An aspartate in a loop stands out at this site on a RES domain-containing protein from Burkholderiaceae: arginine, glutamine and lysine side chains of the starting 94-residue minibinder converge on it. All structures and binding effects described here are computed rather than measured.

Target sequence: MNVAVEANLDAPIAVDVVLVRTPQLLDALLGLPAAKWFAQRDQMQRDYPKELAIHTYELVPGQRMADQPFPFGGQRAAGVLVFANYQTPGAHRTRLDGSPRKLSLELGDQDLRLSPR

Starting binder: SPKRVVDLIFKLEKLLEDGNYDKFYKLFLSMLEDYSVEEYRKALEALSGHGISKEIIDLLVIHFDRQKKKFKEGKVNKKSVKQFFKAIVRIANQ

In silico complex, binder last:
């Protein structure tokens, strides 16, 4: 994972990797911008303790980190989402295709993207 | 001098730990005004024997350089500075 030196108005960025076990919950989360996800995630974990798993990275502008192993290796899921807690409005969300072995992210000035493998 | 900056870094840490964010921010702004990026880096490097990693030093220097540029424009943000230093403490403790 690499964070741009001018990312997020010089503030840190929380990144949640979210494993979602049911299609209904996945559909609900695909409608959420990051700001609402981060505001609601504690309550959602309490409400869906078996259907939702979260792995969090806390990153700062300029940080460089080797590609991280996928935190939920081998687990079945309806889908996997990544939310980045940018201060600007927006989805700041991406969906992982399949079950990747490694998590590779680029955190730009105002949004995240997946790096090619 | 690097010794003076080292003393101020310890004061910043203490103020952050105590939750005295107003004094923390005022002290940080005074350091942006009074000290160069090089002086800040040298002070942090002098602290490397106290468990601060090169990676953390580089992040702190990048941030200080950015905040100095914003300080000249009157655009330093109190909330962003607090959030950054709290995140650095958590990263350093991993």
């Amino acid at each position: 994972m690499n964070v741009a030196v001018e990312a997020n108005l010089d503030a840190p960025i929380a990144v949640d990797v979210v494993l979602v076990r049911t299609p209904q919950l996945l559909d609900a989360l695909l409608g959420l911008p990051a700001a609402k996800w981060f505001a609601q995630r504690d309550q959602m974990q309490r409400d869906y303790p078996k259907e939702l798993a979260i792995h969090t990275y806390e990153l700062v502008p300029g940080q460089r980190m080797a590609d991280q192993p996928f935190p939920f290796g081998g687990q079945r899921a309806a889908g996997v989402l990544v939310f980045a807690n940018y201060q600007t409005p927006g989805a700041h969300r991406t969906r992982l295709d399949g079950s990747p072995r490694k998590l590779s992210l680029e955190l730009g000035d105002q949004d995240l993207r997946l790096s090619p493998r | 001098s690097p010794k003076r900056v080292v003393d101020l870094i310890f004061k910043l840490e203490k103020l952050l730990e105590d939750g005295n964010y107003d004094k923390f921010y005022k002290l940080f702004l005074s350091m942006l005004e009074d000290y160069s990026v090089e002086e800040y880096r040298k002070a942090l490097e002098a602290l490397s024997g106290h468990g601060i990693s090169k990676e953390i030093i580089d992040l702190l220097v990048i941030h200080f350089d950015r905040q100095k540029k914003k300080f000249k424009e009157g655009k330093v943000n109190k909330k962003s500075v607090k959030q950054f230093f709290k995140a650095i403490v958590r990263i350093a403790n991993q």

From binder helix 4, Arg66, Gln67 and Lys70 meet that aspartate, target Asp10. Helix 5 lies across target Pro12, Glu58 and Val60. Each variant is compared with its parent, the best design up to that point.

In terms of binding the target, p.Arg66Tyr is predicted to make the binder far inferior to the parent. Binder Arg66 forms salt bridges with target Glu6 and Asp10, whereas the variant cannot be placed reliably on the target. A neutral ring probably cannot replace a positive charge between these carboxylates.

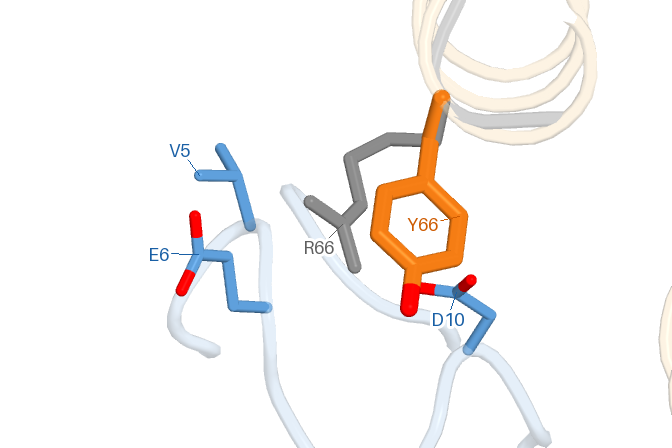
Binder p.Arg66Tyr laid onto the parent's pose, with the old side chain gray, the new one orange, and target Val5, Glu6 and Asp10 blue. These views use one predicted model apiece and draw its polar contacts as dashes; the text goes by what most predictions agree on, which may be fewer bonds.

Computed against the parent, p.Ala87Leu is strongly negative for binding. The methyl group of binder Ala87 rests against target Pro12 and Glu58. Leucine yields no dependable complex, which suggests that the helix lies too close to the target here to admit a larger group.

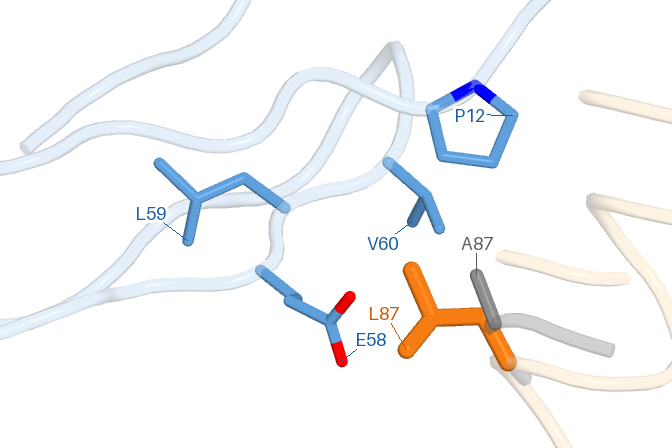
Binder p.Ala87Leu beside target Pro12, Glu58, Leu59 and Val60.

With p.Leu59Phe and p.Arg66Lys, the binder is expected to bind much less tightly. Binder Leu59 fits against target Val60, Gly62 and Gln63, and Arg66 pairs with the acidic loop; the variant's placement is uncertain. The ring may crowd the strand, or lysine may lack arginine's reach, but neither change is tested alone.

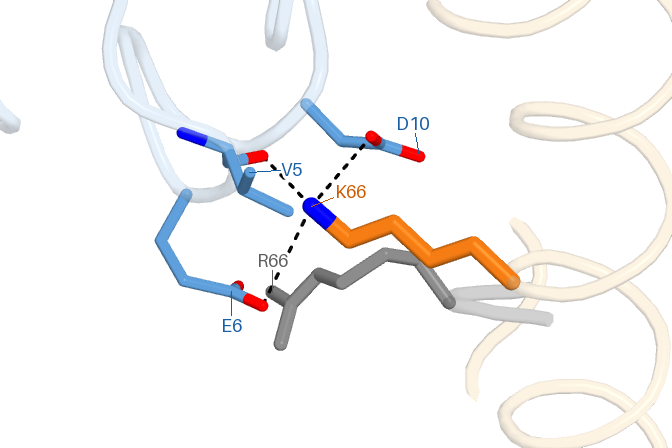
Binder p.Arg66Lys beside target Val5, Glu6 and Asp10.

For predicted binding, p.Arg90Ala leaves the binder far behind the parent. Alanine removes the salt bridge from binder Arg90 to target Glu58, and no convincing arrangement remains. That charge pair likely helps anchor helix 5 to the strand.

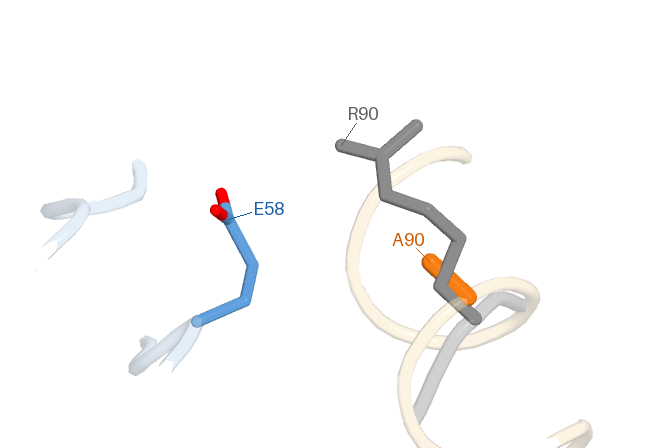
Binder p.Arg90Ala beside target Glu58.

The computed effect of p.Ile62Val with p.Phe84Arg on binding is sharply negative. In the parent, binder Ile62 touches target Val5 and binder Phe84 covers target Val60; the variant has no well-defined docking. Shortening one side chain and charging the other plausibly erodes this hydrophobic packing, though their shares are unknown.

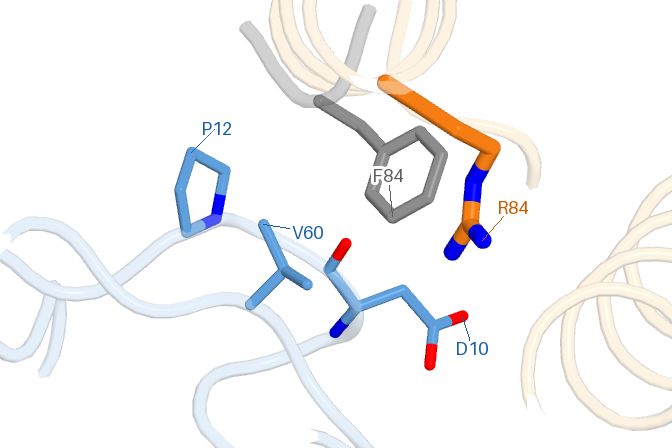
Binder p.Phe84Arg laid onto the parent's pose, with target Asp10, Pro12 and Val60.

With p.Ile91Lys, the binder is predicted to bind much more tightly. Binder Ile91 only leans on target Val60. Lysine keeps that contact and adds hydrogen bonds to the backbone of target Glu58 and to target Gln63. Its methylene chain seems to serve the nonpolar surface while its amine reaches polar groups beyond. This variant becomes the parent.

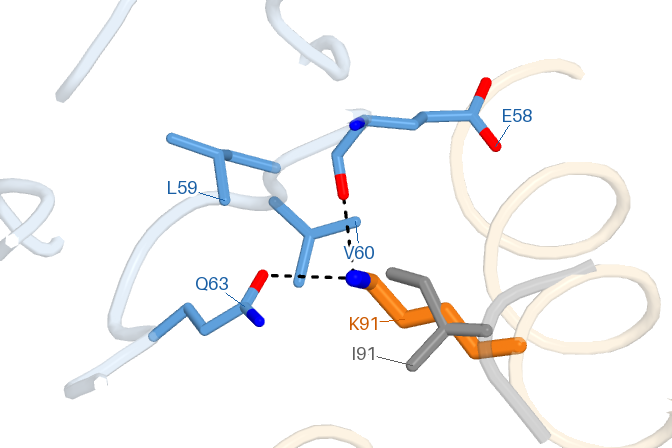
Binder p.Ile91Lys beside target Glu58, Leu59, Val60 and Gln63.

In terms of modelled binding, p.Leu8Glu puts the binder about on par with the parent. Neither residue at this helix 1 position engages the target consistently. Binder Arg66 loses its packing against target Asp10, apparently at little cost. The change is not kept.

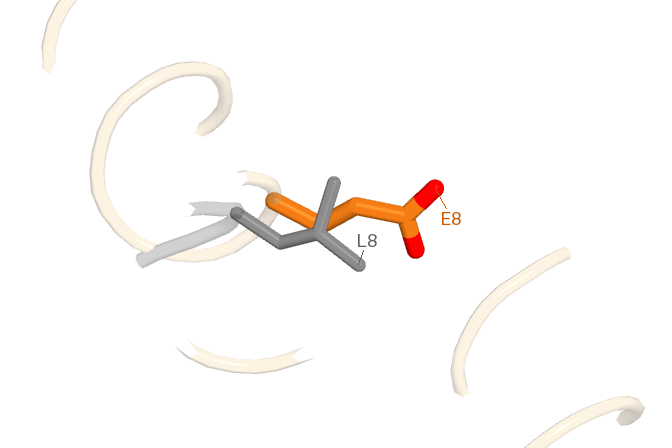
Binder p.Leu8Glu, with no target residue close enough to draw.

Computed against the parent, p.Ser80His with p.Gln83Tyr is strongly negative for binding. Binder Ser80 touches target Asp10; histidine instead hydrogen-bonds to the backbone of target Leu9 and lies against Leu9 and Ala11. Binder Tyr83 retains the contact with target Pro12, and binder Leu59 gains one with target Gly62. These contacts do not explain the loss.

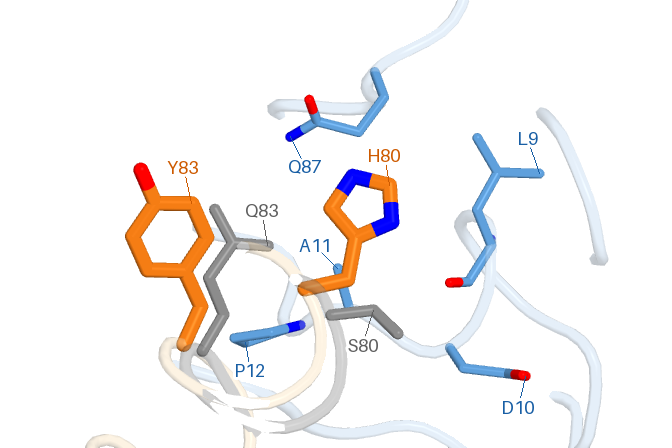
Binder p.Ser80His and p.Gln83Tyr beside target Leu9 through Pro12 and Gln87.

With p.Ala87Lys, the binder is expected to hold the target far less tightly. Alanine's close fit against target Pro12 and Glu58 gives way to an unresolved placement. Lysine could in principle pair with that glutamate, yet it fares as leucine does, again suggesting a lack of room.

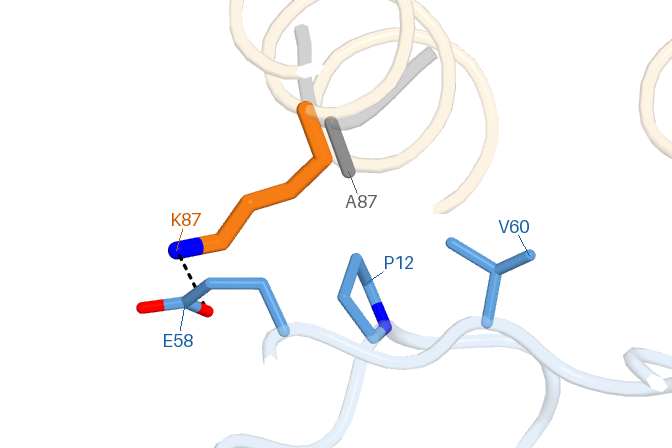
Binder p.Ala87Lys beside target Pro12, Glu58 and Val60.

For predicted binding, p.Ser80Asn with p.Gln83Asp makes the binder superior to the parent. Binder Asn80 trades serine's contact with target Asp10 for one with Ala11, and hydrogen-bonds to target Gln87 and the Leu9 backbone. Binder Asp83 stays against target Pro12. Nearby, binder Lys70 gives up packing against target Asp10 but keeps the salt bridge and gains a hydrogen bond to the Leu9 backbone. Binder Leu59 and Phe84 pick up target Gly62 and Pro61, respectively. A compact amide may suit this loop, although the credit belongs to the pair. Both changes join Lys91 in the new parent.

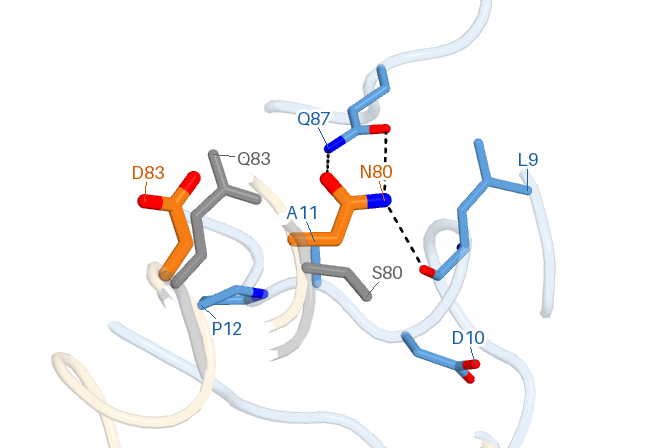
Binder p.Ser80Asn and p.Gln83Asp beside target Leu9 through Pro12 and Gln87.

The computed outcome of p.Lys70Tyr with p.Lys91Thr is a large loss of binding. Binder Lys70 holds target Leu9 and Asp10, while Lys91 spans target Glu58, Leu59, Val60 and Gln63. Without them, no trustworthy complex emerges. Losing either long, charged side chain could be responsible.

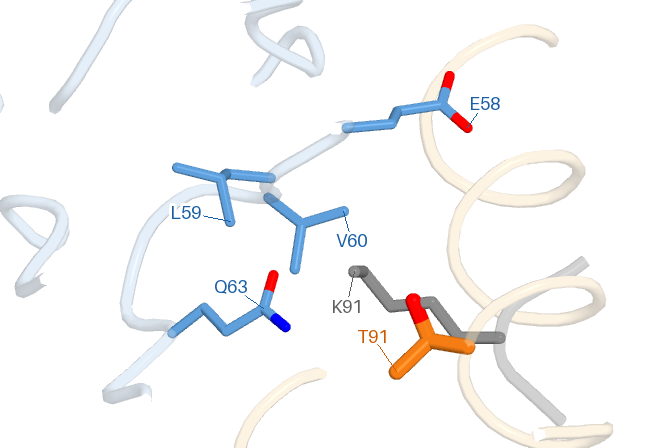
Binder p.Lys91Thr beside target Glu58, Leu59, Val60 and Gln63.

With p.Asp83Asn, the binder is predicted to bind about as tightly as the parent. Both residues sit against target Pro12 and are similar in size, so the negative charge seems dispensable. The parent keeps Asp83.

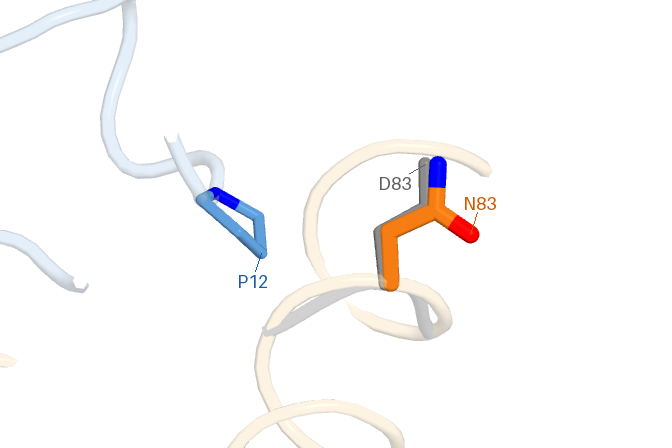
Binder p.Asp83Asn beside target Pro12.

In terms of expected binding, p.Tyr21Phe leaves the binder roughly level with the parent. This helix 2 position makes no lasting target contact with or without its hydroxyl. Binder Phe84 loses touch with target Pro61, which suggests that contact is minor. The change is not carried forward.

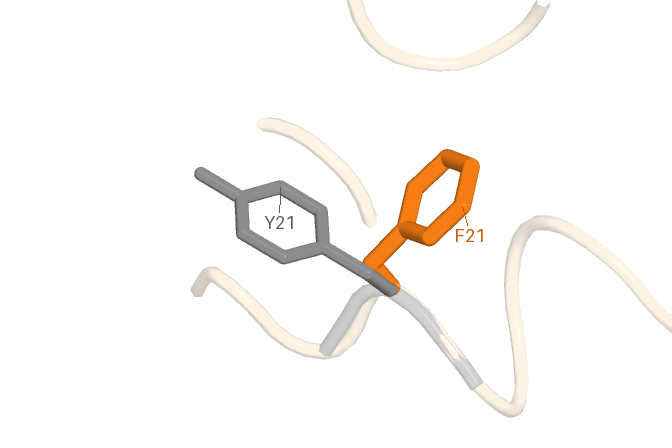
Binder p.Tyr21Phe, with no target residue near enough to show.

Computed against the parent, p.Leu12Asn with p.Asn80Ser is negative for binding. Binder Ser80 preserves the hydrogen bond to the target Leu9 backbone but loses target Ala11 and Gln87, and binder Phe84 leaves target Pro61. Binder position 12, in helix 1, has no regular target contact before or after. The lost contacts may matter, but replacing leucine with a polar residue could also unsettle the binder's fold.

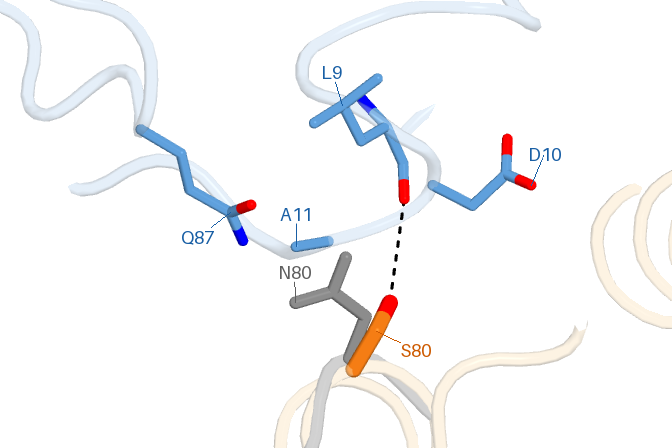
Binder p.Asn80Ser beside target Leu9, Asp10, Ala11 and Gln87.

With p.Asp83Thr and p.Lys91His, the modelled binder binds much less tightly. The parent's Asp83 meets target Pro12 and its Lys91 hydrogen-bonds to target Glu58 and Gln63; the variant cannot be positioned with confidence. Histidine, shorter and mostly neutral, may miss lysine's partners, while branched threonine may suit the helix poorly. The effects cannot be separated.

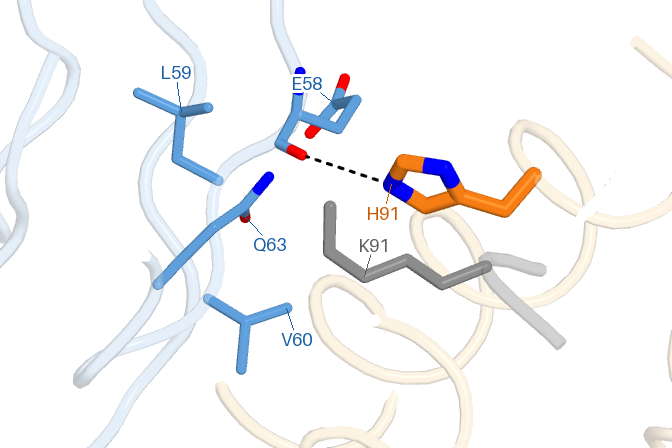
Binder p.Lys91His beside target Glu58, Leu59, Val60 and Gln63.

For predicted binding, p.Arg66Val with p.Phe84Glu makes the binder far inferior to the parent. Valine cannot reproduce arginine's salt bridges to target Glu6 and Asp10, and glutamate puts a charge where phenylalanine covers target Val60 and Pro61. No reliable complex results. Either mismatch could account for this, in keeping with earlier variants at both positions.

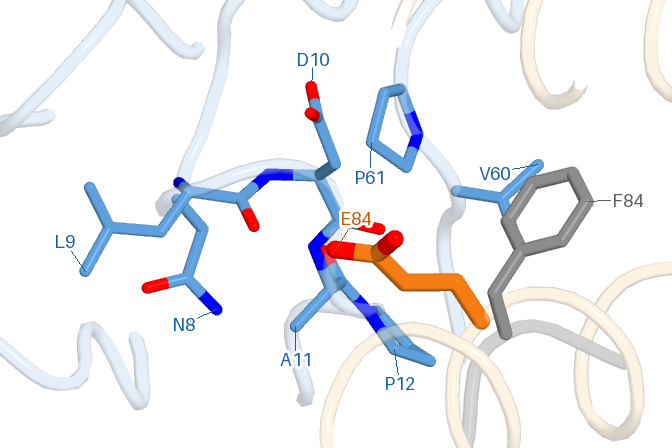
Binder p.Phe84Glu laid onto the parent's pose, with target Asn8 through Pro12, Val60 and Pro61.

The best design overall carries p.Ser80Asn, p.Gln83Asp and p.Ile91Lys. Its interface is confidently modelled, and it ranks far above the start in predicted binding.

Final binder: SPKRVVDLIFKLEKLLEDGNYDKFYKLFLSMLEDYSVEEYRKALEALSGHGISKEIIDLLVIHFDRQKKKFKEGKVNKKNVKDFFKAIVRKANQ

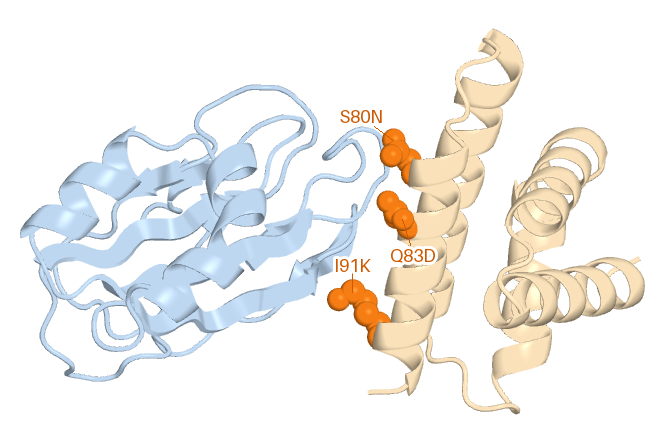
The whole final complex, with the target pale blue, the binder pale orange and the side chains that differ from the start as orange spheres.

The predictions favor a binder that meets the target's acids with long basic side chains: Arg66 at target Glu6 and Asp10, Lys70 alongside Gln67 at Asp10, and Arg90 at Glu58. They favor keeping hydrophobic cover, with binder Leu59 and Phe84 around target Val60 and binder Ile62 on target Val5, although the evidence for these and for Lys70 comes from paired changes. The clearest gain is lysine at binder position 91, which combines packing with hydrogen bonding. Compact polar residues suit the target loop, with asparagine at binder position 80 and aspartate or asparagine at 83. The predictions argue against bulk in place of binder Ala87 and against removing the charge at 66 or 90. Less certainly, they also disfavor charge at 84, shorter replacements for Lys91, and rings at 80 and 83 together.